# A minibinder against a helical face of a sterol-binding protein

The target was a sterol-binding protein from Bacillota: MPDLNRIFAELHQKLEAAPDRWKETEISCQFDLSGEGGGTYHLVLAGGRADVGPGAPDAPKVTLSMAADAFERMLGGQLNPTAAFMSGQLKIQGDMGMAMKLQGLLQ

The starting design was an 86-residue minibinder: MSEEEKLSREDAKKFYRILLDVLEKNPGKDKDKLIEELEKKLEKFNGKGAKKIRFLVELVIKEIKSPDFEEQVELVKKALREQINQ

Here is the predicted structure of the unmutated complex.
Amino acid sequence: MPDLNRIFAELHQKLEAAPDRWKETEISCQFDLSGEGGGTYHLVLAGGRADVGPGAPDAPKVTLSMAADAFERMLGGQLNPTAAFMSGQLKIQGDMGMAMKLQGLLQ
Amino acid sequence: MSEEEKLSREDAKKFYRILLDVLEKNPGKDKDKLIEELEKKLEKFNGKGAKKIRFLVELVIKEIKSPDFEEQVELVKKALREQINQ
């Protein structure tokens, strides 16, 4: 069972450690992670600040939906993002370009 | 299911066959040529449904540029074959 609070806290720390990678990037993303250990999370990059944590953002520009355990496997390199997208394991609503930028930052 | 998803199923399979063909011609030394061919194929999808196709091509290009390229591309090829045969 994935520990999403820890996973998103680690993502937040990773972003804060390398601000040059995203400081000029604007992202408003909601993660709808289903199944056991799941939940709703946000990642918002705006004005050189990173806000990452549980709960939905105010007006997400993109929403990523997948099973929580699949999300953990994808971040750990055990589930290829392209394969997940083709199979429907990863669903994306909204700004697809923003989703692409986010995928680059999460690696 | 949306009409976009239904209509793109046949178009998606045609596109998956094109992607698979391009990836199967992937010797590691020709990464730049492979990316160029994918970008040319992407230009064909400048209309309705192009967002999903554009995203997929950009994901594939990212896989090609990654340090674990060979492993990731083999996973993509496997997934393409499965989608084409469904």

The site was mostly helical, with a hydrophobic patch formed by the target's Phe85, Met86, Ile92, Met96, Ala99 and Met100, and a polar edge at Asn80 and Thr82. The binder met it mainly through helices 3 and 4. Every structure and effect on binding here was computed from a prediction of the interface, not measured.

Each step altered the template, meaning the best design so far, and substitutions were carried forward only when the variant improved on it.

## Helix 3 and the hydrophobic patch

The first step combined K52T, E58N and A79L. The binder's Lys52 and Glu58, on helix 3, had rested against target Phe85 and Met100 respectively, and Ala79, on helix 4, against target Ala83. What the trio did, basically, was cut predicted binding sharply. The variant could not be placed reliably on the target. Leucine may have crowded a spot suited to alanine, but no single substitution could be blamed.

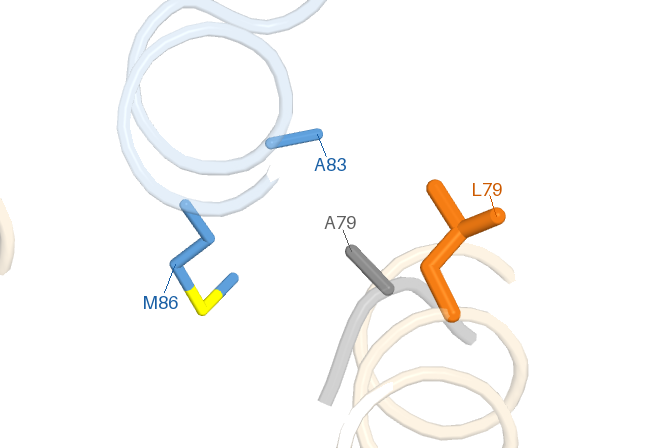
A79L near target Ala83 and Met86, with the variant overlaid on the earlier pose, the old side chain gray, the new one orange and target residues blue. These views use one predicted model apiece and draw its polar contacts as dashes; a bond that most other predictions lack is treated as absent in the text.

Next came K51R, F55Q and Q83E. The binder's Lys51 had grazed target Met96, Gln83 had touched target Met86, and Phe55 had lain among target Phe85, Ile92, Met96, Ala99 and Met100. In the calculations, the set appeared to compromise binding. Arg51 found no steady partner, Glu83 stayed on Met86, and Gln55 kept only Phe85 and Met96, although binder Glu63 gained packing against target Thr82. Losing the ring was a plausible cause, though not one isolated here.

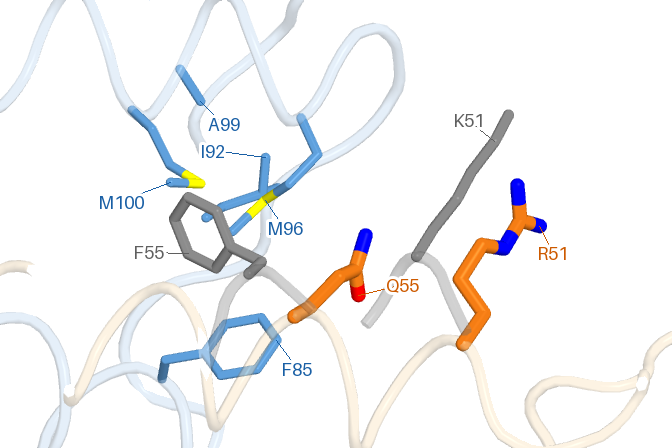
F55Q and K51R with target Phe85, Ile92, Met96, Ala99 and Met100.

L59H changed a helix 3 leucine that had nestled against target Thr82, Phe85 and Met100. Introducing it greatly decreased the predicted affinity. No dependable binding mode emerged, suggesting that a flat, polar imidazole was a poor replacement for an aliphatic side chain in this largely nonpolar spot.

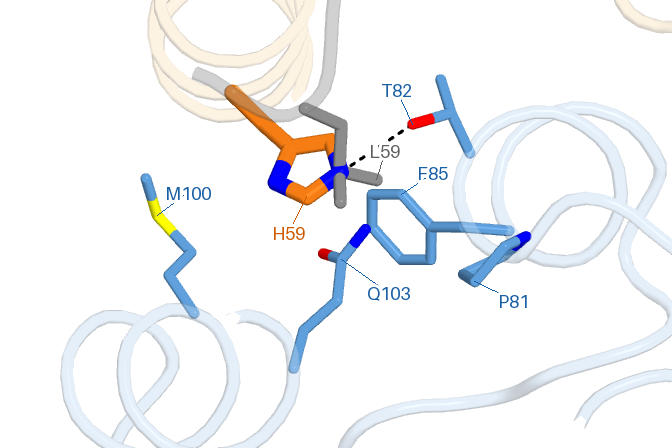
L59H with target Pro81, Thr82, Phe85, Met100 and Gln103.

F55I exchanged the binder ring spanning the hydrophobic patch for a branched aliphatic group. The outcome was a loss of modelled binding. Ile55 touched target Phe85 and Met96 but not Ile92, Ala99 or Met100, and a new hydrogen bond from binder Lys62 to the Met100 backbone did not compensate. Hydrophobicity apparently was not enough without the ring's reach.

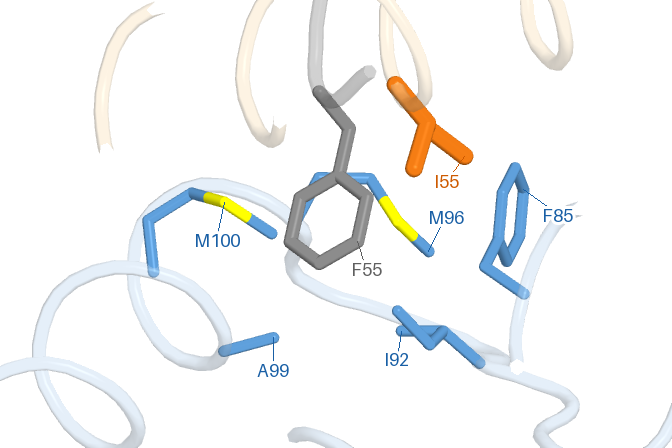
F55I with target Phe85, Ile92, Met96, Ala99 and Met100.

## The edges of the site

E63D shortened a helix 3 glutamate that had hydrogen-bonded to target Asn80 and Thr82. Predicted binding moved steeply upward, and the variant became the template. Asp63 bonded to the same residues, so the contacts alone did not explain the gain. Perhaps the shorter side chain held its carboxylate in place with less strain or less loss of freedom.

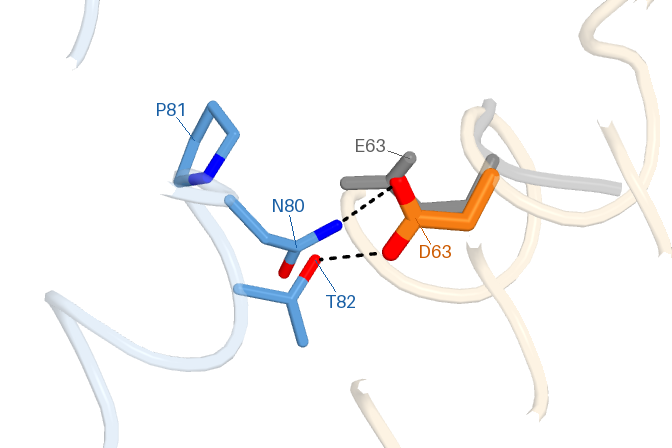
E63D with target Asn80, Pro81 and Thr82.

K51S, K52Q and L75I followed. On helix 3, Lys51 had skimmed target Met96 and Lys52 had leaned on target Phe85; on helix 4, Leu75 had met target Asn80. Together the substitutions were expected to strengthen the complex, and all three joined E63D in the template. Ser51 now sat against Met96, Gln52 only brushed Phe85 and Met96, and Ile75 remained on Asn80. A closer fit at Met96 may have helped, but the credit could not be divided.

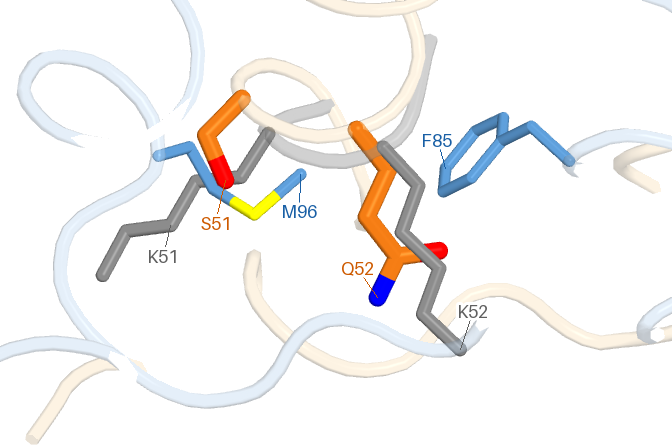
K52Q and K51S with target Phe85 and Met96.

## The central face of helices 3 and 4

The next step made F55V, D63A and I75A. The binder's Phe55 had covered the patch, by now also reaching target Gln103, while Asp63 had bonded to target Asn80 and Thr82 and Ile75 had touched Asn80. What these did was reduce predicted binding drastically, leaving no trustworthy arrangement of the two chains. Trimming both the hydrophobic centre and the polar edge probably removed too much.

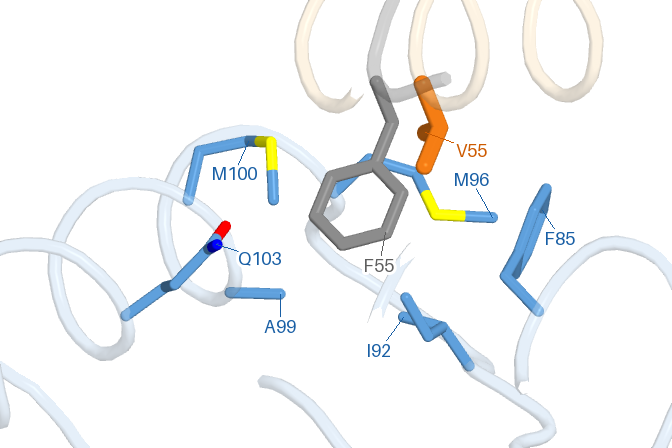
F55V with target Phe85, Ile92, Met96, Ala99, Met100 and Gln103.

L59F enlarged binder Leu59, which in this template lay against target Pro81, Thr82 and Phe85. As modelled, it appeared to compromise binding severely. Phe59 kept those neighbours and added target Gln103, so lost contacts were not the explanation. Together with the histidine result, this suggested a space shaped for leucine and ill suited to a rigid ring.

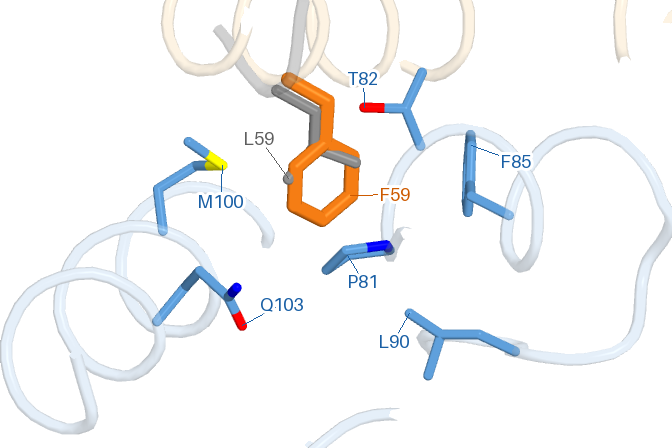
L59F with target Pro81, Thr82, Phe85 and Gln103 among the surrounding residues.

On helix 4, L80Y replaced a leucine that had pressed against target Met86. Introducing the tyrosine lowered the computed affinity a great deal. Tyr80 still touched Met86, leaving the cause unclear; its bulk or its hydroxyl may have been hard to accommodate.

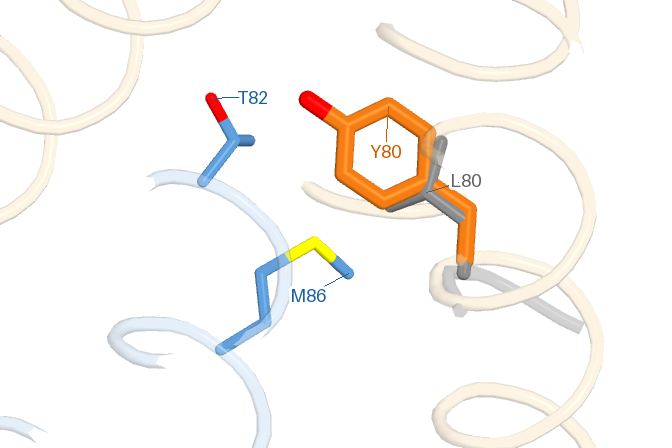
L80Y with target Thr82 and Met86.

F55Y, L56E and V76Y were then made together. Beside binder Phe55 on the patch, Leu56 had contacted target Phe85 and Met86, while Val76 on helix 4 had met target Thr82. The outcome was a large predicted loss of binding, with no well-defined complex. A carboxylate against nonpolar side chains, or a bulky ring in a valine's space, could each have been responsible.

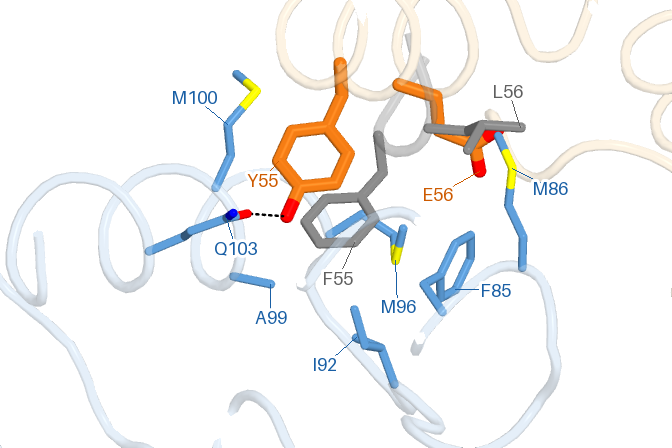
F55Y and L56E with the target patch, including Phe85, Met86, Met96 and Met100.

Another step combined E58Q, L59V and A79P. The binder's Glu58 had lain on target Met100, Leu59 on target Pro81, Thr82 and Phe85, and Ala79 on target Ala83. The direction of modelled binding was sharply downward. Gln58 and Pro79 kept their partners, but Val59 retained only Thr82. Valine was probably too short, and proline may also have distorted helix 4.

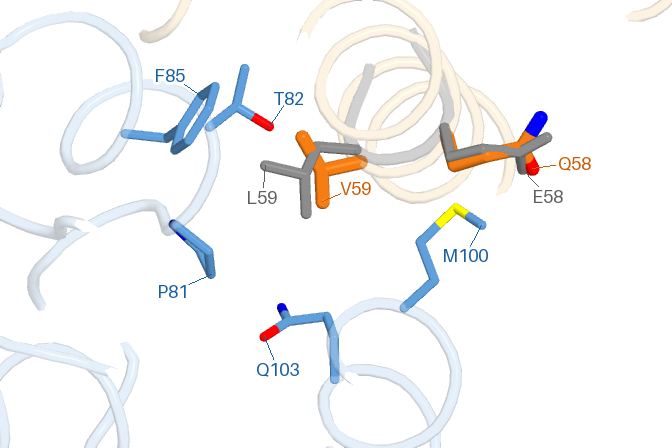
L59V and E58Q with target Pro81, Thr82, Phe85, Met100 and Gln103.

F55D put a short acid in place of the binder ring that had stretched from target Phe85 to Gln103. It was expected to weaken the complex greatly. Asp55 reached only target Phe85 and Met96; elsewhere, binder Ser51 lost Met96 while Lys62 picked up target Met100. Aspartate likely left much of the patch uncovered while bringing a charge into nonpolar surroundings.

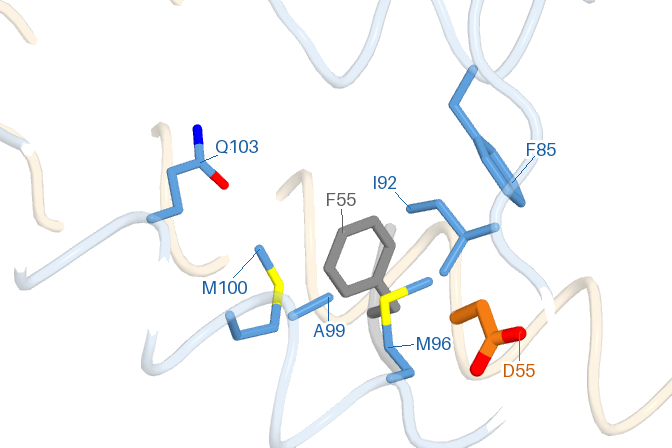
F55D with target Phe85, Ile92, Met96, Ala99, Met100 and Gln103.

F55Y, now alone, added a hydroxyl to that same ring on the patch. What it did, essentially, was leave predicted binding as it was, and the template kept phenylalanine. Tyr55 preserved the hydrophobic contacts and hydrogen-bonded to target Gln103, perhaps just repaying the cost of desolvating the hydroxyl. The ring seemed to be what mattered, which pointed toward L56E, V76Y or both as the trouble in the earlier combination.

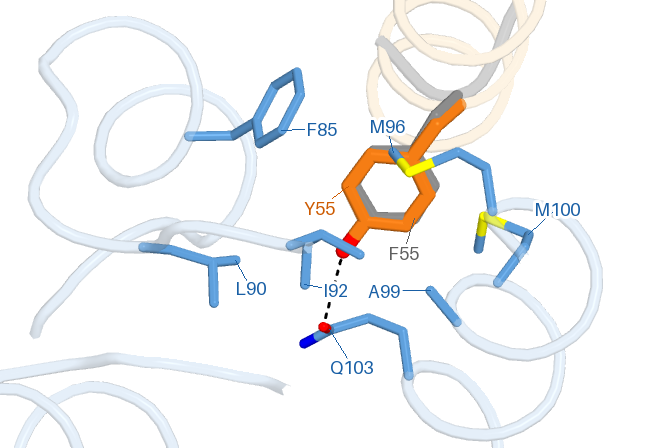
F55Y with nearby target residues, including Phe85, Ile92, Met100 and Gln103.

## A binder loop and the flanking helical positions

F45Y altered a binder loop residue that had made no lasting contact with the target. In the prediction it appeared neutral, and it was not kept. Tyr45 did not engage the target either, presumably why the hydroxyl made no real difference.

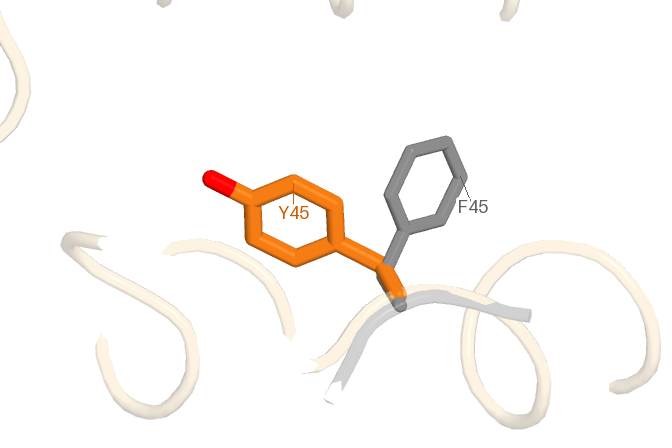
F45Y, with no target residue near enough to be drawn.

Q72S, A79I and L80N all fell on helix 4, where Gln72 had hydrogen-bonded to target Asn80, Ala79 had faced target Ala83, and Leu80 had met target Met86. Introducing them strongly decreased the predicted affinity, and the binder's placement became uncertain. Serine may have been too short, isoleucine too bulky or asparagine too polar; the step could not separate these possibilities.

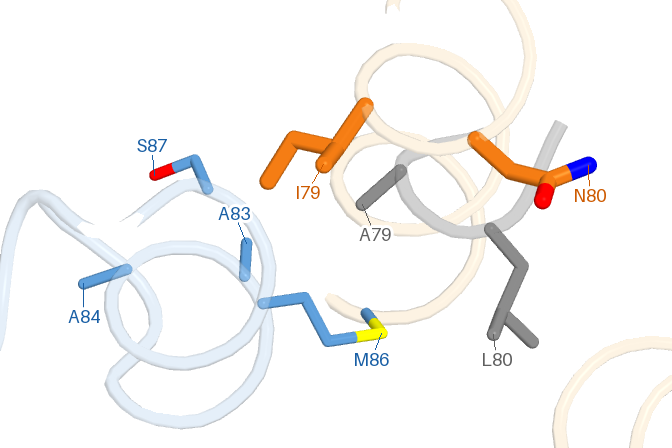
A79I and L80N, overlaid on the earlier pose, with target Ala83, Ala84, Met86 and Ser87.

L59P, Q72A and L80M involved both helices. The binder's Leu59 had sat against target Pro81, Thr82 and Phe85, with Gln72 at target Asn80 and Leu80 at target Met86. The outcome was a heavy loss of computed binding, without a credible docked position. Proline could have disrupted helix 3, and alanine's side chain could not replace glutamine's hydrogen bond, though neither effect was isolated.

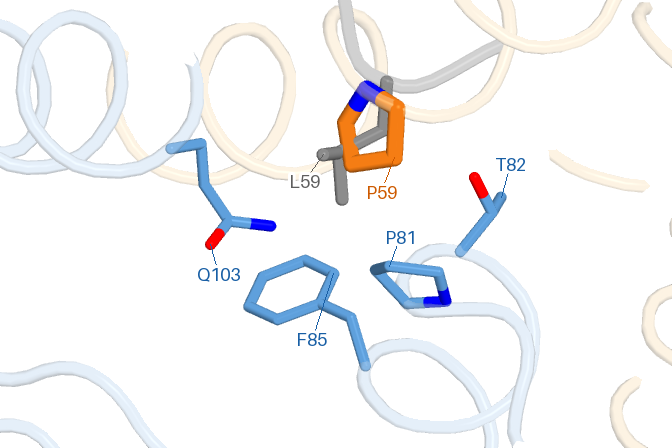
L59P, overlaid on the earlier pose, with target Pro81, Thr82, Phe85 and Gln103.

Q52L, L56M and D63S ran along helix 3. Gln52 had lightly touched target Phe85 and Met96, Leu56 had rested on target Phe85 and Met86, and Asp63 had bonded to target Asn80 and Thr82. Predicted binding went far downward, and the complex was too uncertain for contacts to be read. Given the sensitivity of position 63, losing its carboxylate was a reasonable suspect, but the other substitutions may have contributed.

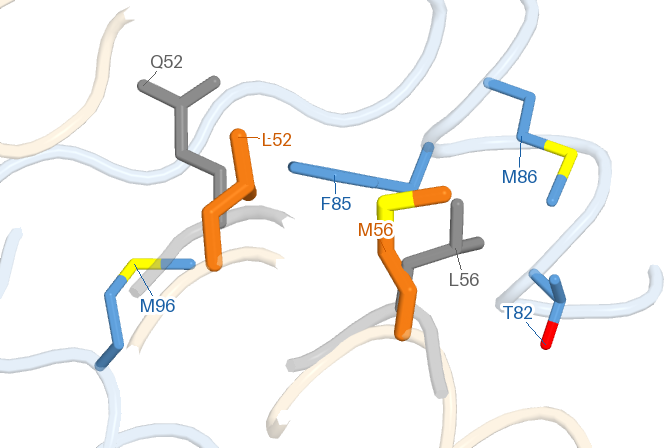
L56M and Q52L with target Thr82, Phe85, Met86 and Met96.

K62L replaced a helix 3 lysine that had hydrogen-bonded to the backbone of target Gln103 and lain against target Gln107. It was expected to leave the strength of the complex about unchanged, and the template kept lysine. Leu62 settled on target Met100 instead, so nonpolar packing may have offset the lost contacts.

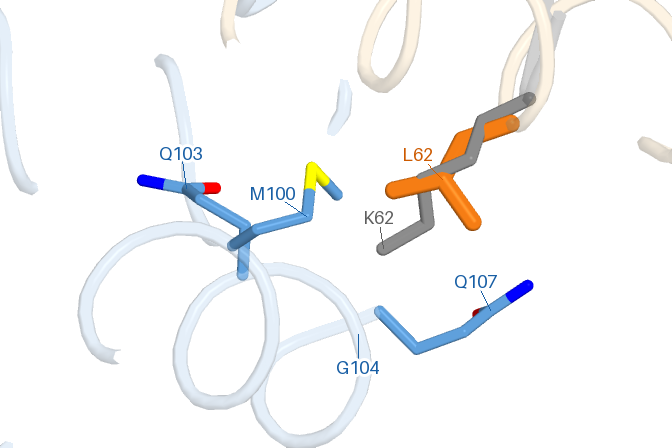
K62L with target Met100, Gln103, Gly104 and Gln107.

## The interface as a whole

The best design carried K51S, K52Q, E63D and L75I, and was predicted to bind far better than the start: MSEEEKLSREDAKKFYRILLDVLEKNPGKDKDKLIEELEKKLEKFNGKGASQIRFLVELVIKDIKSPDFEEQVEIVKKALREQINQ

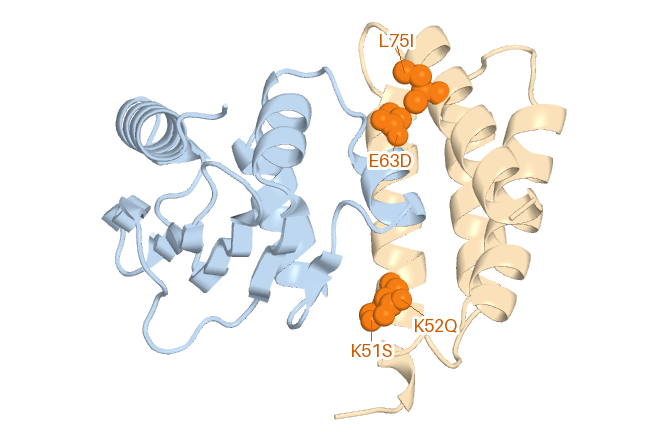
The final complex, with the target pale blue, the binder pale orange and side chains that differ from the start as orange spheres.

The predictions favored an aromatic ring at binder position 55, either phenylalanine or tyrosine, spanning target Phe85, Ile92, Met96, Ala99 and Met100. They favored leucine at 59, against target Pro81, Thr82 and Phe85, and aspartate over glutamate at 63, bonding to target Asn80 and Thr82. Against target Met86, leucine at 80 was preferred to tyrosine.

Support for the binder's Leu56, Gln72, Val76 and small Ala79 came only from combined substitutions, as did the benefit of Ser51, Gln52 and Ile75. Positions 45 and 62 each tolerated the one alternative tried. The predictions argued against smaller, nonaromatic side chains at 55 and rings at 59 or 80, and, less directly, against a charge at 56, proline in either contact helix, or removal of the carboxylate at 63.